# A minibinder against a DUF4279 domain-containing protein

## Starting design

The target was a DUF4279 domain-containing protein from Bacillaceae.

Target sequence: MIIFFMNQFKSILELNNIEERNMDHTSVMTYFEIKGDNFPIEYVTKLLEINPTNSYIKGEEIITTRKRKIIPIKRRYRTYTSWKLSTNYIETLDANKQAKEIIGSLLSKVNELIAIKRIYECEFVLMQVPIIENGCCSGIWYDQDVINFCSKIEASIEIDLFANPYESDWDLDD

Starting 72-residue binder: PPRVVRVPIRIYVDADGFLVVLVRGMGERWRVRPPRGEERRVTLRARDPAGQRLTIVLTFSPERLAIDVTVR

A model of the two together, with the target as the first chain:
């Protein structure tokens, strides 16, 4: 069934000339996040044997450099501790491939992840952020490996889709 | 004129083994028992007061979850 279903999708995309829809401005960024109040970033990094792409600690001041000025009226602080393993934005429709690449280094670490969650009461998220210029997003799917892994560690899958961007200076991390 | 539309979707498996799908900001929630052999499709539709329409089609099969989003 999977092979038939995937082959049918691939044929439809090839018939519709994937390059016409696929190409120029759809991008996807994917990350796995551990979030909680007080887990030790360095211990998690050592236990997983993976350096995070980004991390921060609850209570750290948020310093924005977008305008070169620090927010002058009110200081802002991180409301949780975060450990992230992320891709860059990649011009592709293959969100499942990115998800499998992210979780691929984590597949052998299920017991460690469960222990981290139990000890520190962390939340796990597999996040995908598609940016779509035409208001139509197809080709997002998760295979059994991704779903089973996320279920085992009680991770949520989140999709934060941005459609029809029309200004080049939009901050998509908001 | 085109505008940026943000569609925050959350998917997880709850304690009873149901697949739960939430579309934040629209109050839509679906709780689906994973299929054992056949494909199941769920269509979510929402509209904001500006007339923008959101259609999310979830396709559940034993091998994967597919998600199609249309914003009009």
């Amino acid at each position: 069934m999977i092979i038939f279903f995937m082959n049918q999708f691939k044929s439809i995309l090839e018939l519709n000339n994937i390059e016409e829809r696929n190409m120029d401005h759809t991008s996807v960024m994917t990350y796995f996040e551990i979030k909680g109040d007080n887990f030790p970033i360095e211990y998690v990094t050592k236990l997983l044997e993976i350096n995070p792409t980004n991390s921060y600690i609850k209570g750290e001041e948020i310093i924005t450099t977008r305008k070169r000025k620090i927010i002058p009226i009110k200081r802002r602080y991180r409301t949780y501790t975060s450990w992230k393993l992320s891709t860059n934005y990649i011009e592709t429709l293959d969100a499942n491939k990115q998800a499998k690449e992210i979780i691929g280094s984590l597949l052998s670490k299920v017991n460690e992840l469960i222990a981290i969650k139990r000890i520190y009461e962390c939340e796990f998220v597999l996040m995908q952020v598609p940016i779509i210029e035409n208001g139509c997003c197809s080709g997002i799917w998760y295979d059994q490996d991704v779903i089973n892994f996320c279920s085992k560690i009680e991770a949520s899958i989140e999709i934060d889709l941005f459609a029809n961007p029309y200004e080049s200076d939009w901050d998509l991390d908001d | 004129p085109p505008r940026v539309v943000r569609v925050p979707i959350r998917i997880y498996v709850d304690a009873d083994g149901f697949l739960v799908v939430l579309v934040r900001g629209m109050g839509e929630r679906w709780r689906v028992r994973p299929p054992r052999g056949e494909e199941r499709r769920v269509t979510l539709r929402a509209r904001d007061p500006a007339g923008q329409r959101l259609t999310i089609v979830l396709t559940f099969s034993p091998e994967r979850l597919a998600i199609d989003v249309t914003v009009r």

All structures and binding outcomes described here came from computation, not experiment.

The binder paired with the target through backbone hydrogen bonds along two strands. Its N-terminal strand followed target residues Ile157 to Ala163, while its C-terminal strand and the preceding loop followed Gly135 to Gln144. Binder Arg6 formed a salt bridge with target Asp160, as did Arg10 and Arg24 with Glu158. Each trial was built on, and compared with, the best design so far, called the incumbent.

## The paired strands and their ends

In trial 1, V4R left the ranking essentially unchanged. Binder Val4, in the N-terminal loop, had packed on target Phe162, whereas arginine only grazed Phe162 and Ala163. This packing therefore seemed dispensable, and the starting design remained the incumbent.

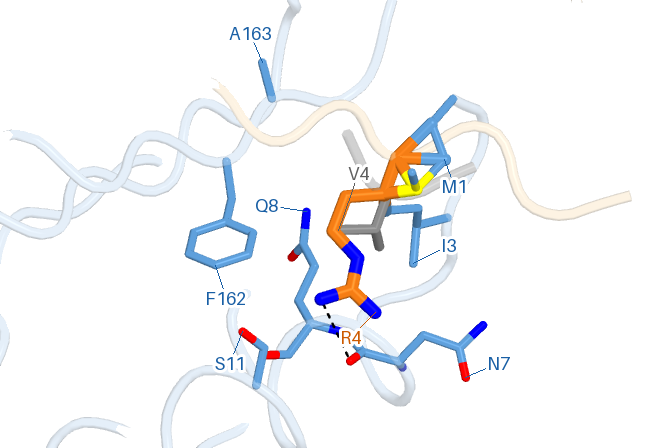
V4R near target Phe162 and Ala163, with the old binder overlaid on the new pose (old side chain gray, new orange, target residues blue). In every panel, a dashed line is a polar contact in that particular model; the text counts only contacts that most of the models share.

Trial 2 combined V5K and V71M, one in each paired strand, and ranked lower. Both kept their backbone hydrogen bonds, but Met71 lacked valine's packing on target Ala163. The pose shifted, and packing on target Ser156 and Ile140 was lost. Neither substitution could be blamed individually.

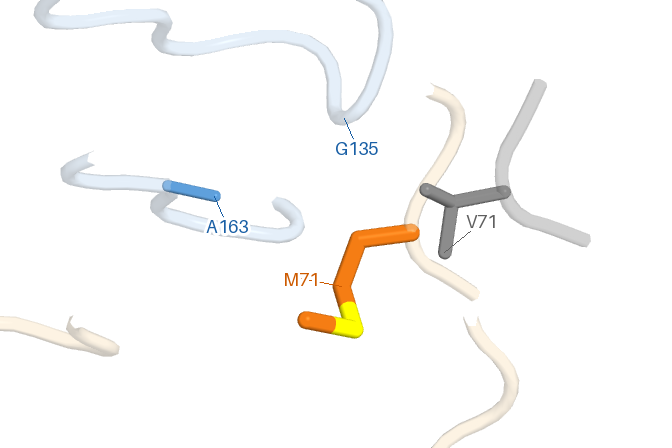
V71M with target Gly135 and Ala163.

A66W, in trial 3, made the binder less likely to bind, by the model. In the C-terminal strand, alanine had only brushed target Ile140 and Trp141. Tryptophan packed on Trp141, but the pose moved and binder Ile67 lost its packing on Ile140, suggesting that the large ring was hard to accommodate.

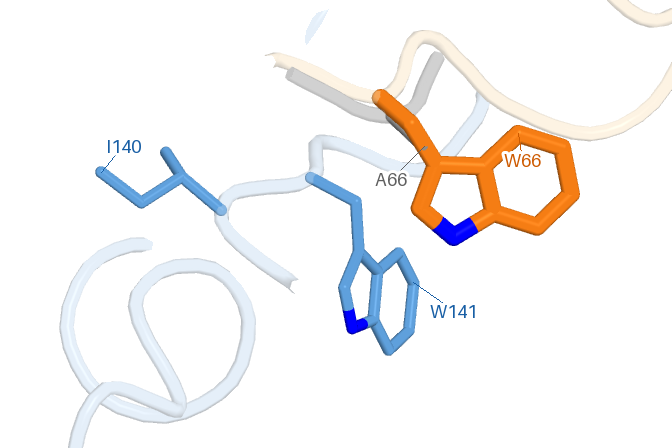
A66W with target Ile140 and Trp141, the old binder overlaid on the new pose.

Trial 4, V7I with A66S, ranked about level with the incumbent and was not retained. Like valine, binder Ile7 hydrogen-bonded to the backbone of target Leu161 and packed against it. Ser66 stayed as peripheral as alanine, so both substitutions were structurally conservative.

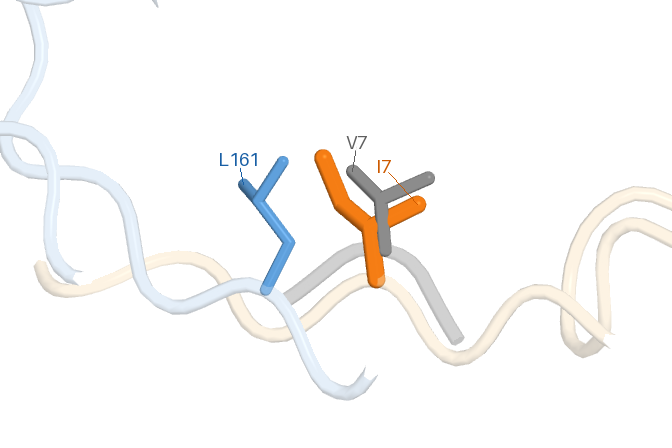
V7I with target Leu161.

## The C-terminal strand and preceding loop

With I67K, trial 5 ranked far lower. Binder Ile67 had hydrogen-bonded to the backbone of target Ile140 and packed among Ile140, Tyr142 and Ile159. The variant could not be placed reliably on the target, probably because a charged side chain suited this hydrophobic patch poorly.

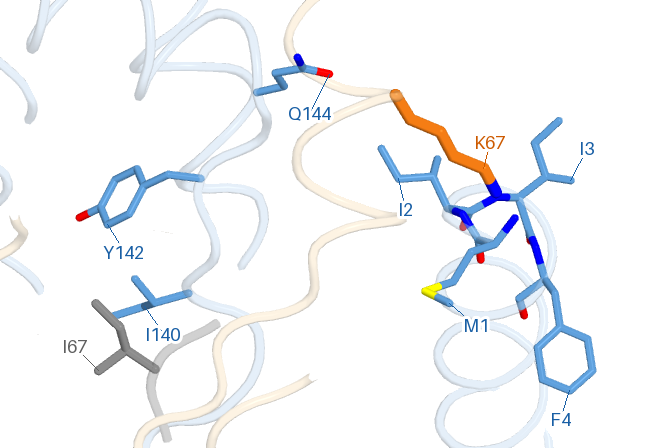
I67K overlaid on the earlier design's pose, near target Ile140, Tyr142 and Gln144.

Trial 6 paired G37A with I67P and was far less likely to bind, by the model. Again, no dependable pose emerged. Binder Gly37, in a loop, had made no lasting target contact. Proline lacks the amide hydrogen used in strand pairing and could not easily replace isoleucine's packing, making it the likelier cause, although it was not tested alone.

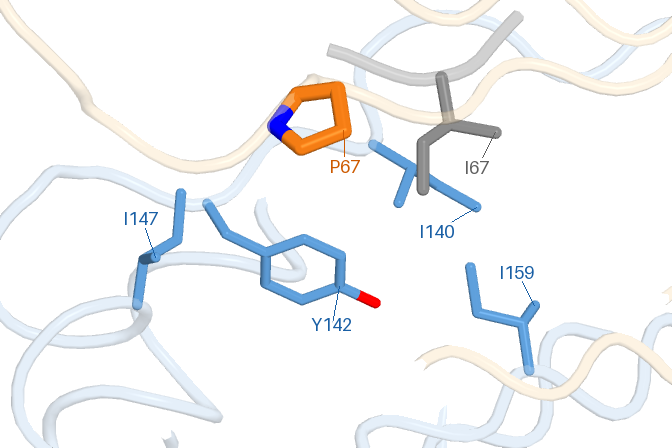
I67P overlaid on the earlier design's pose, with target Ile140, Tyr142, Ile147 and Ile159.

R3K and R64K together ranked lower in trial 7. Binder position 3, in the N-terminal loop, only skimmed the target near Ala163 with either residue. Arg64 had packed on target Phe5 and Trp141, whereas lysine kept only Trp141, and the pose shifted.

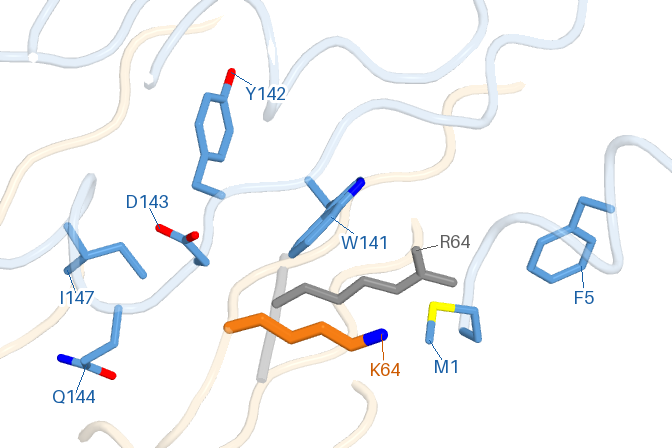
R64K among target Phe5, Trp141, Tyr142 and Asp143.

Trial 8 tested R64H alone, which also ranked lower. Histidine packed on target Trp141 and Asp143 but not Phe5, and packing by binder Arg6 on Asp160 and by Ile67 on Ile140 disappeared. Arginine's long, flat-tipped side chain may have spanned the two aromatic residues better in this pose.

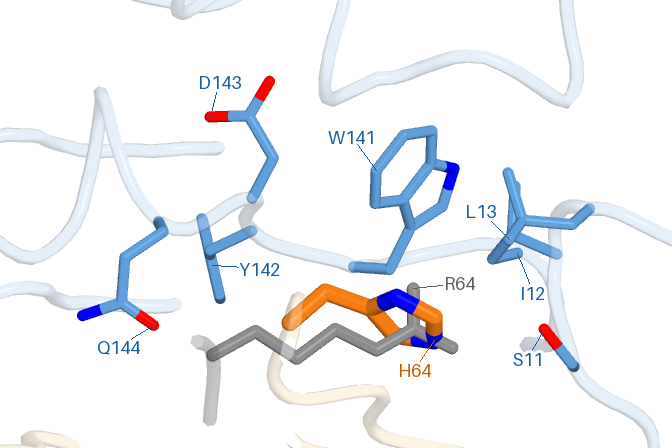
R64H beside target Trp141, Tyr142 and Asp143.

P62N with E63D made no appreciable difference in trial 9. In this binder loop, position 62 still lay lightly against target Gln144, and Asp63 kept glutamate's backbone hydrogen bond to it. Ile67 lost its packing on target Ile140 here too, so that loss alone did not explain the earlier declines.

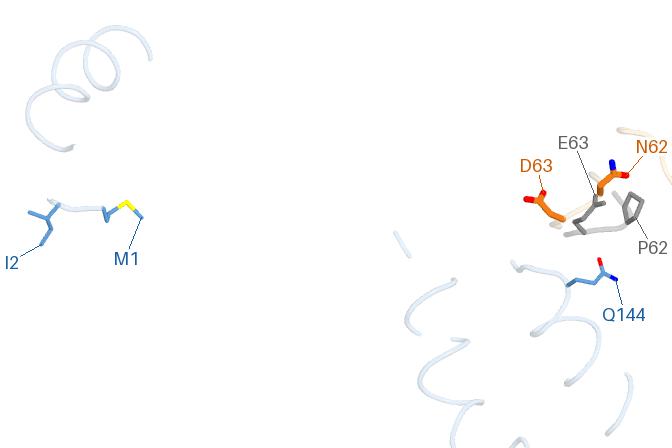
P62N and E63D near target Gln144.

## Around target Ile159, Ser156 and Cys137

The I9W variant of trial 10 was less likely to bind, by the model. Tryptophan preserved the N-terminal strand's backbone hydrogen bond to target Ile159 and added packing on it, but binder Ile67 lost its own contact with Ile159. The bulky ring may have crowded the space between the strands.

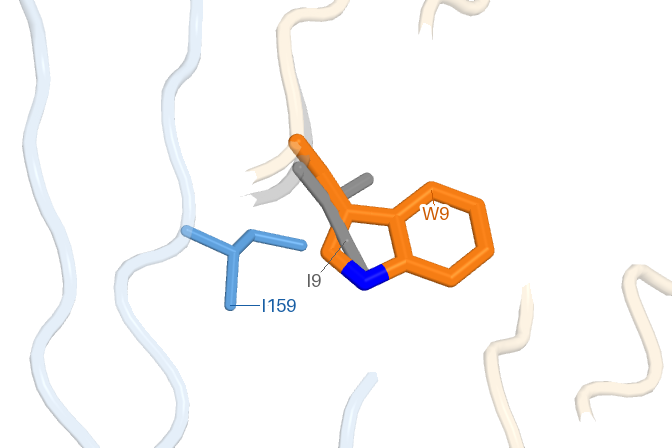
I9W with target Ile159, the old binder overlaid on the new pose.

Trial 11 introduced Y12F and D68N, and the ranking held steady. Binder Phe12 packed on target Ser156 as tyrosine had, suggesting that the hydroxyl was unnecessary. Asn68 only brushed Ser138, on which aspartate had packed. Packing by binder Arg6 on Asp160 and by Ile67 on Ile159 also lapsed, without evident cost.

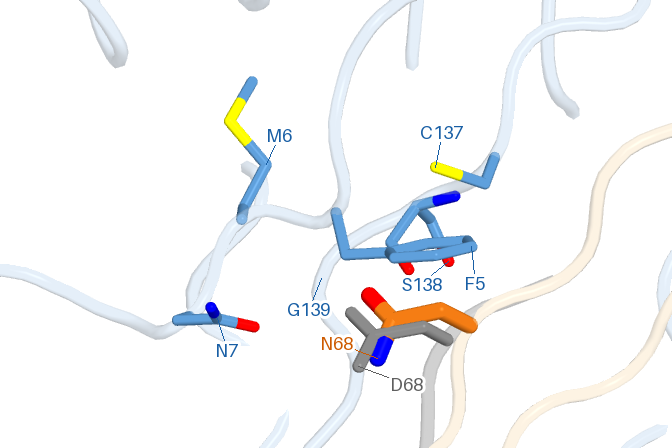
D68N near target Cys137, Ser138 and Gly139.

A66M with V69P ranked lower in trial 12. Binder Met66 gained packing on target Trp141. Pro69 packed on Cys137 and Leu161 but lost valine's backbone hydrogen bond to Cys137. Elsewhere, binder Arg10 approached the like-charged target Lys35, and Ile67 lost its packing on Ile140. Interrupted strand pairing was a plausible cause, though not an isolated one. The starting design was still the incumbent.

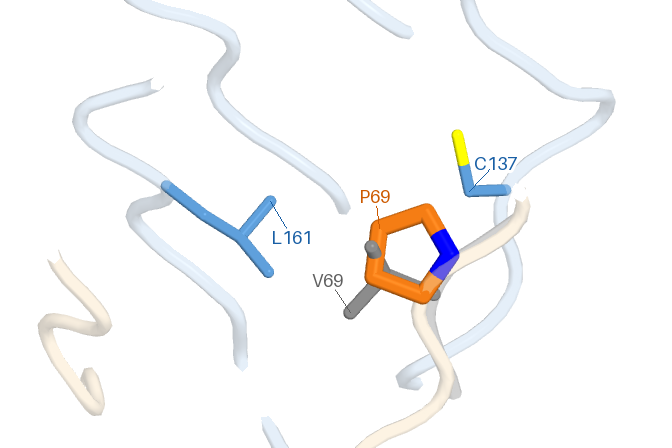
V69P with target Cys137 and Leu161, the old binder overlaid on the new pose.

## The middle of the N-terminal strand

In trial 13, P8L ranked higher and became the incumbent. Proline had hardly reached target Ile159 and Asp160, whereas leucine packed on Asp160, and binder Arg6 no longer did. As the pose shifted, binder Ile11 gained packing on Tyr142, and Val71 a backbone hydrogen bond to Tyr166. Removing proline may have let the strand adopt a more regular shape.

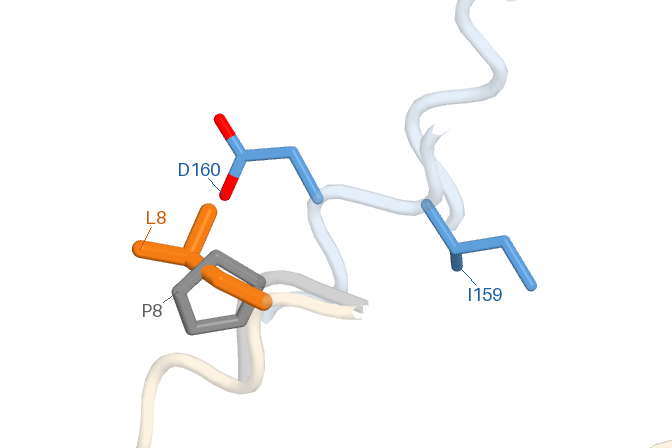
P8L with target Ile159 and Asp160, the old binder overlaid on the new pose.

Trial 14, R10K with R64K, ranked about the same and was set aside. Binder Lys10 kept the packing on target Ser156 and Glu158 but not the salt bridge. The pose shifted, and Val71 lost its bond to Tyr166. Lys64 packed on target Trp141, matching Arg64, which in this incumbent no longer packed on Phe5; that may explain why lysine was tolerated here.

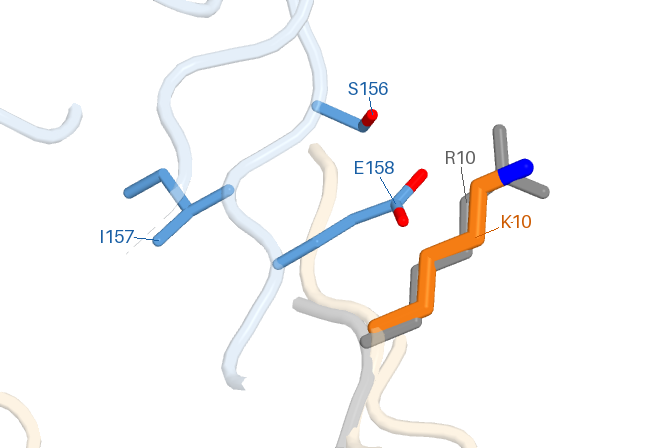
R10K with target Ser156, Ile157 and Glu158.

L8D and A50D, in trial 15, gave a design more likely to bind, by the model, and both were carried forward. Binder Asp8 gave up leucine's packing on target Asp160 and sat near the like-charged Glu158. Loop position 50 had no stable target contact before or after. The contacts did not explain the gain, but it suggested that leucine's packing had been inessential.

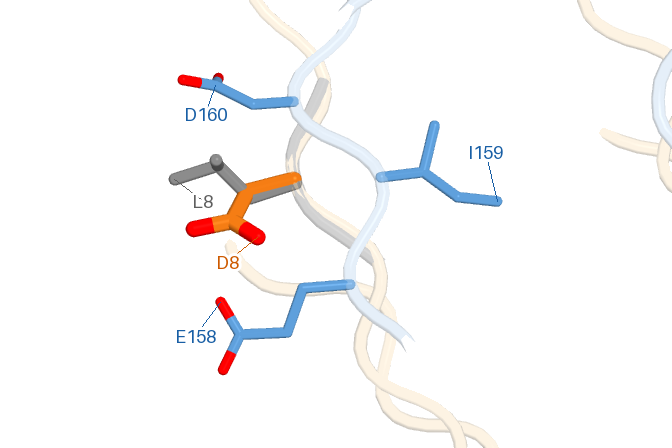
L8D with target Glu158, Ile159 and Asp160.

Trial 16 combined V7I with P34V and ranked higher, giving a new incumbent. Binder Ile7 kept valine's backbone bond and packing with target Leu161, while position 34, in another strand, stayed off the interface. Binder Leu19 gained packing on Ile147, and Arg36 a hydrogen bond to Gln144. Asp8 now lay near Asp160 instead of Glu158, and Val71 lost packing on Pro165. Since V7I had appeared in the neutral trial 4, P34V may have contributed, but neither was isolated.

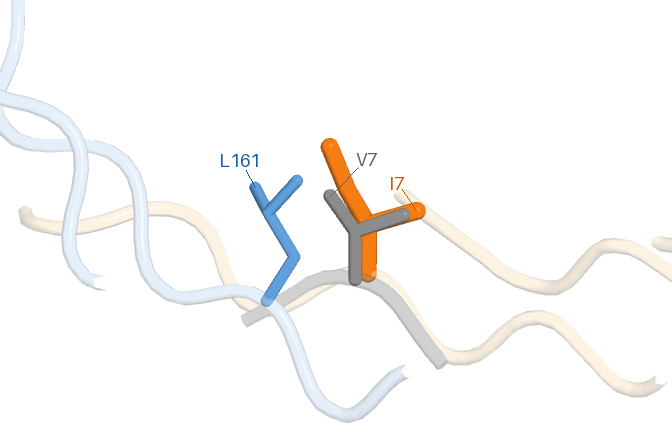
V7I with target Leu161.

## Beside the target helix

I11T with A66S ranked lower in trial 17. Binder Ile11 had packed on target Tyr142 and Ile157 and paired with the Ile157 backbone; threonine exchanged all this for a hydrogen bond to Ser151 in the helix. Ser66 now packed on Trp141. The pose shifted, with binder Pro2 replacing Val5 as the backbone partner of Ala163. Because A66S had been tolerated in trial 4, loss of the hydrophobic Ile11 was the likelier cause.

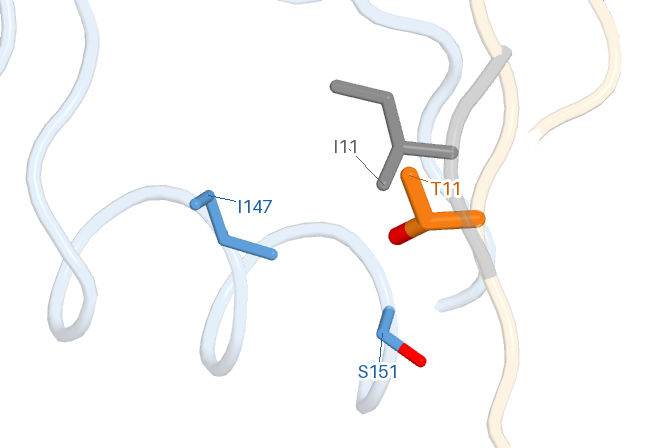
I11T with target Ile147 and Ser151, the old binder overlaid on the new pose.

R36I, in trial 18, left the ranking much as it was and was not adopted. Binder Arg36 had hydrogen-bonded from a loop to target Gln144 and Asn148. Isoleucine merely grazed Gln144, and Pro62 lost its backbone bond to that residue. These polar contacts apparently contributed little.

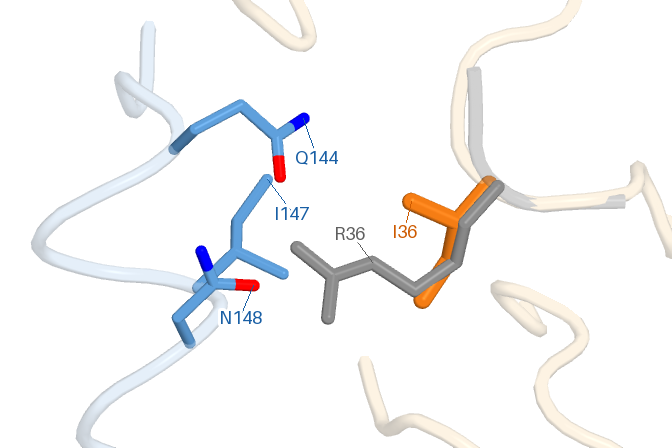
R36I near target Gln144, Ile147 and Asn148.

## What the predictions favored

The best design was that of trial 16, carrying V7I, P8D, P34V and A50D relative to the start. It ranked far higher than the starting design and had a confidently predicted interface.

Its sequence: PPRVVRIDIRIYVDADGFLVVLVRGMGERWRVRVPRGEERRVTLRARDPDGQRLTIVLTFSPERLAIDVTVR

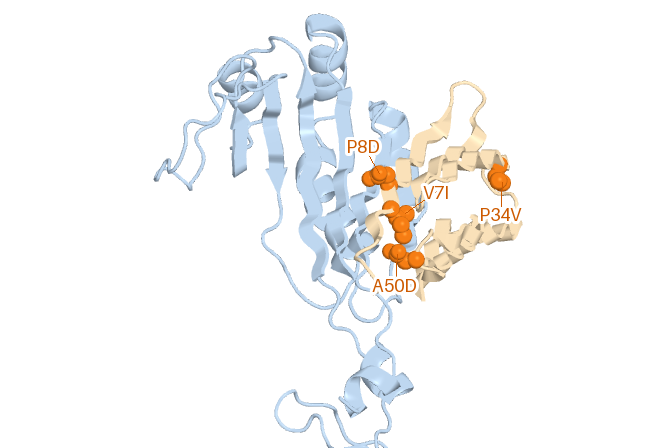
The whole final complex, with the target pale blue, the binder pale orange and side chains that differ from the start as orange spheres.

The predictions favored a binder that paired with both target strands, through binder positions 5, 7, 9 and 11 on one side and 63, 65, 67, 69 and 71 on the other. Medium-sized aliphatic side chains suited this core: Ile7 and Val69 against target Leu161, Ile9 against Ile159, Ile11 against Tyr142 and Ile157, and above all Ile67 against Ile140. Arginine was the safest choice at binder position 64, beside target Trp141, and a small residue at 66. Binder Arg6 and Arg10 complemented target Asp160 and Glu158, although the Arg10 salt bridge appeared dispensable, as did the Arg36 hydrogen bonds.

The predictions disfavored lysine at binder position 67, tryptophan at 9 or 66 and, less certainly, a polar residue at 11. They also argued against proline within the paired strands: replacing it at position 8 raised the ranking, and the variants that introduced it at 67 or 69 ranked lower.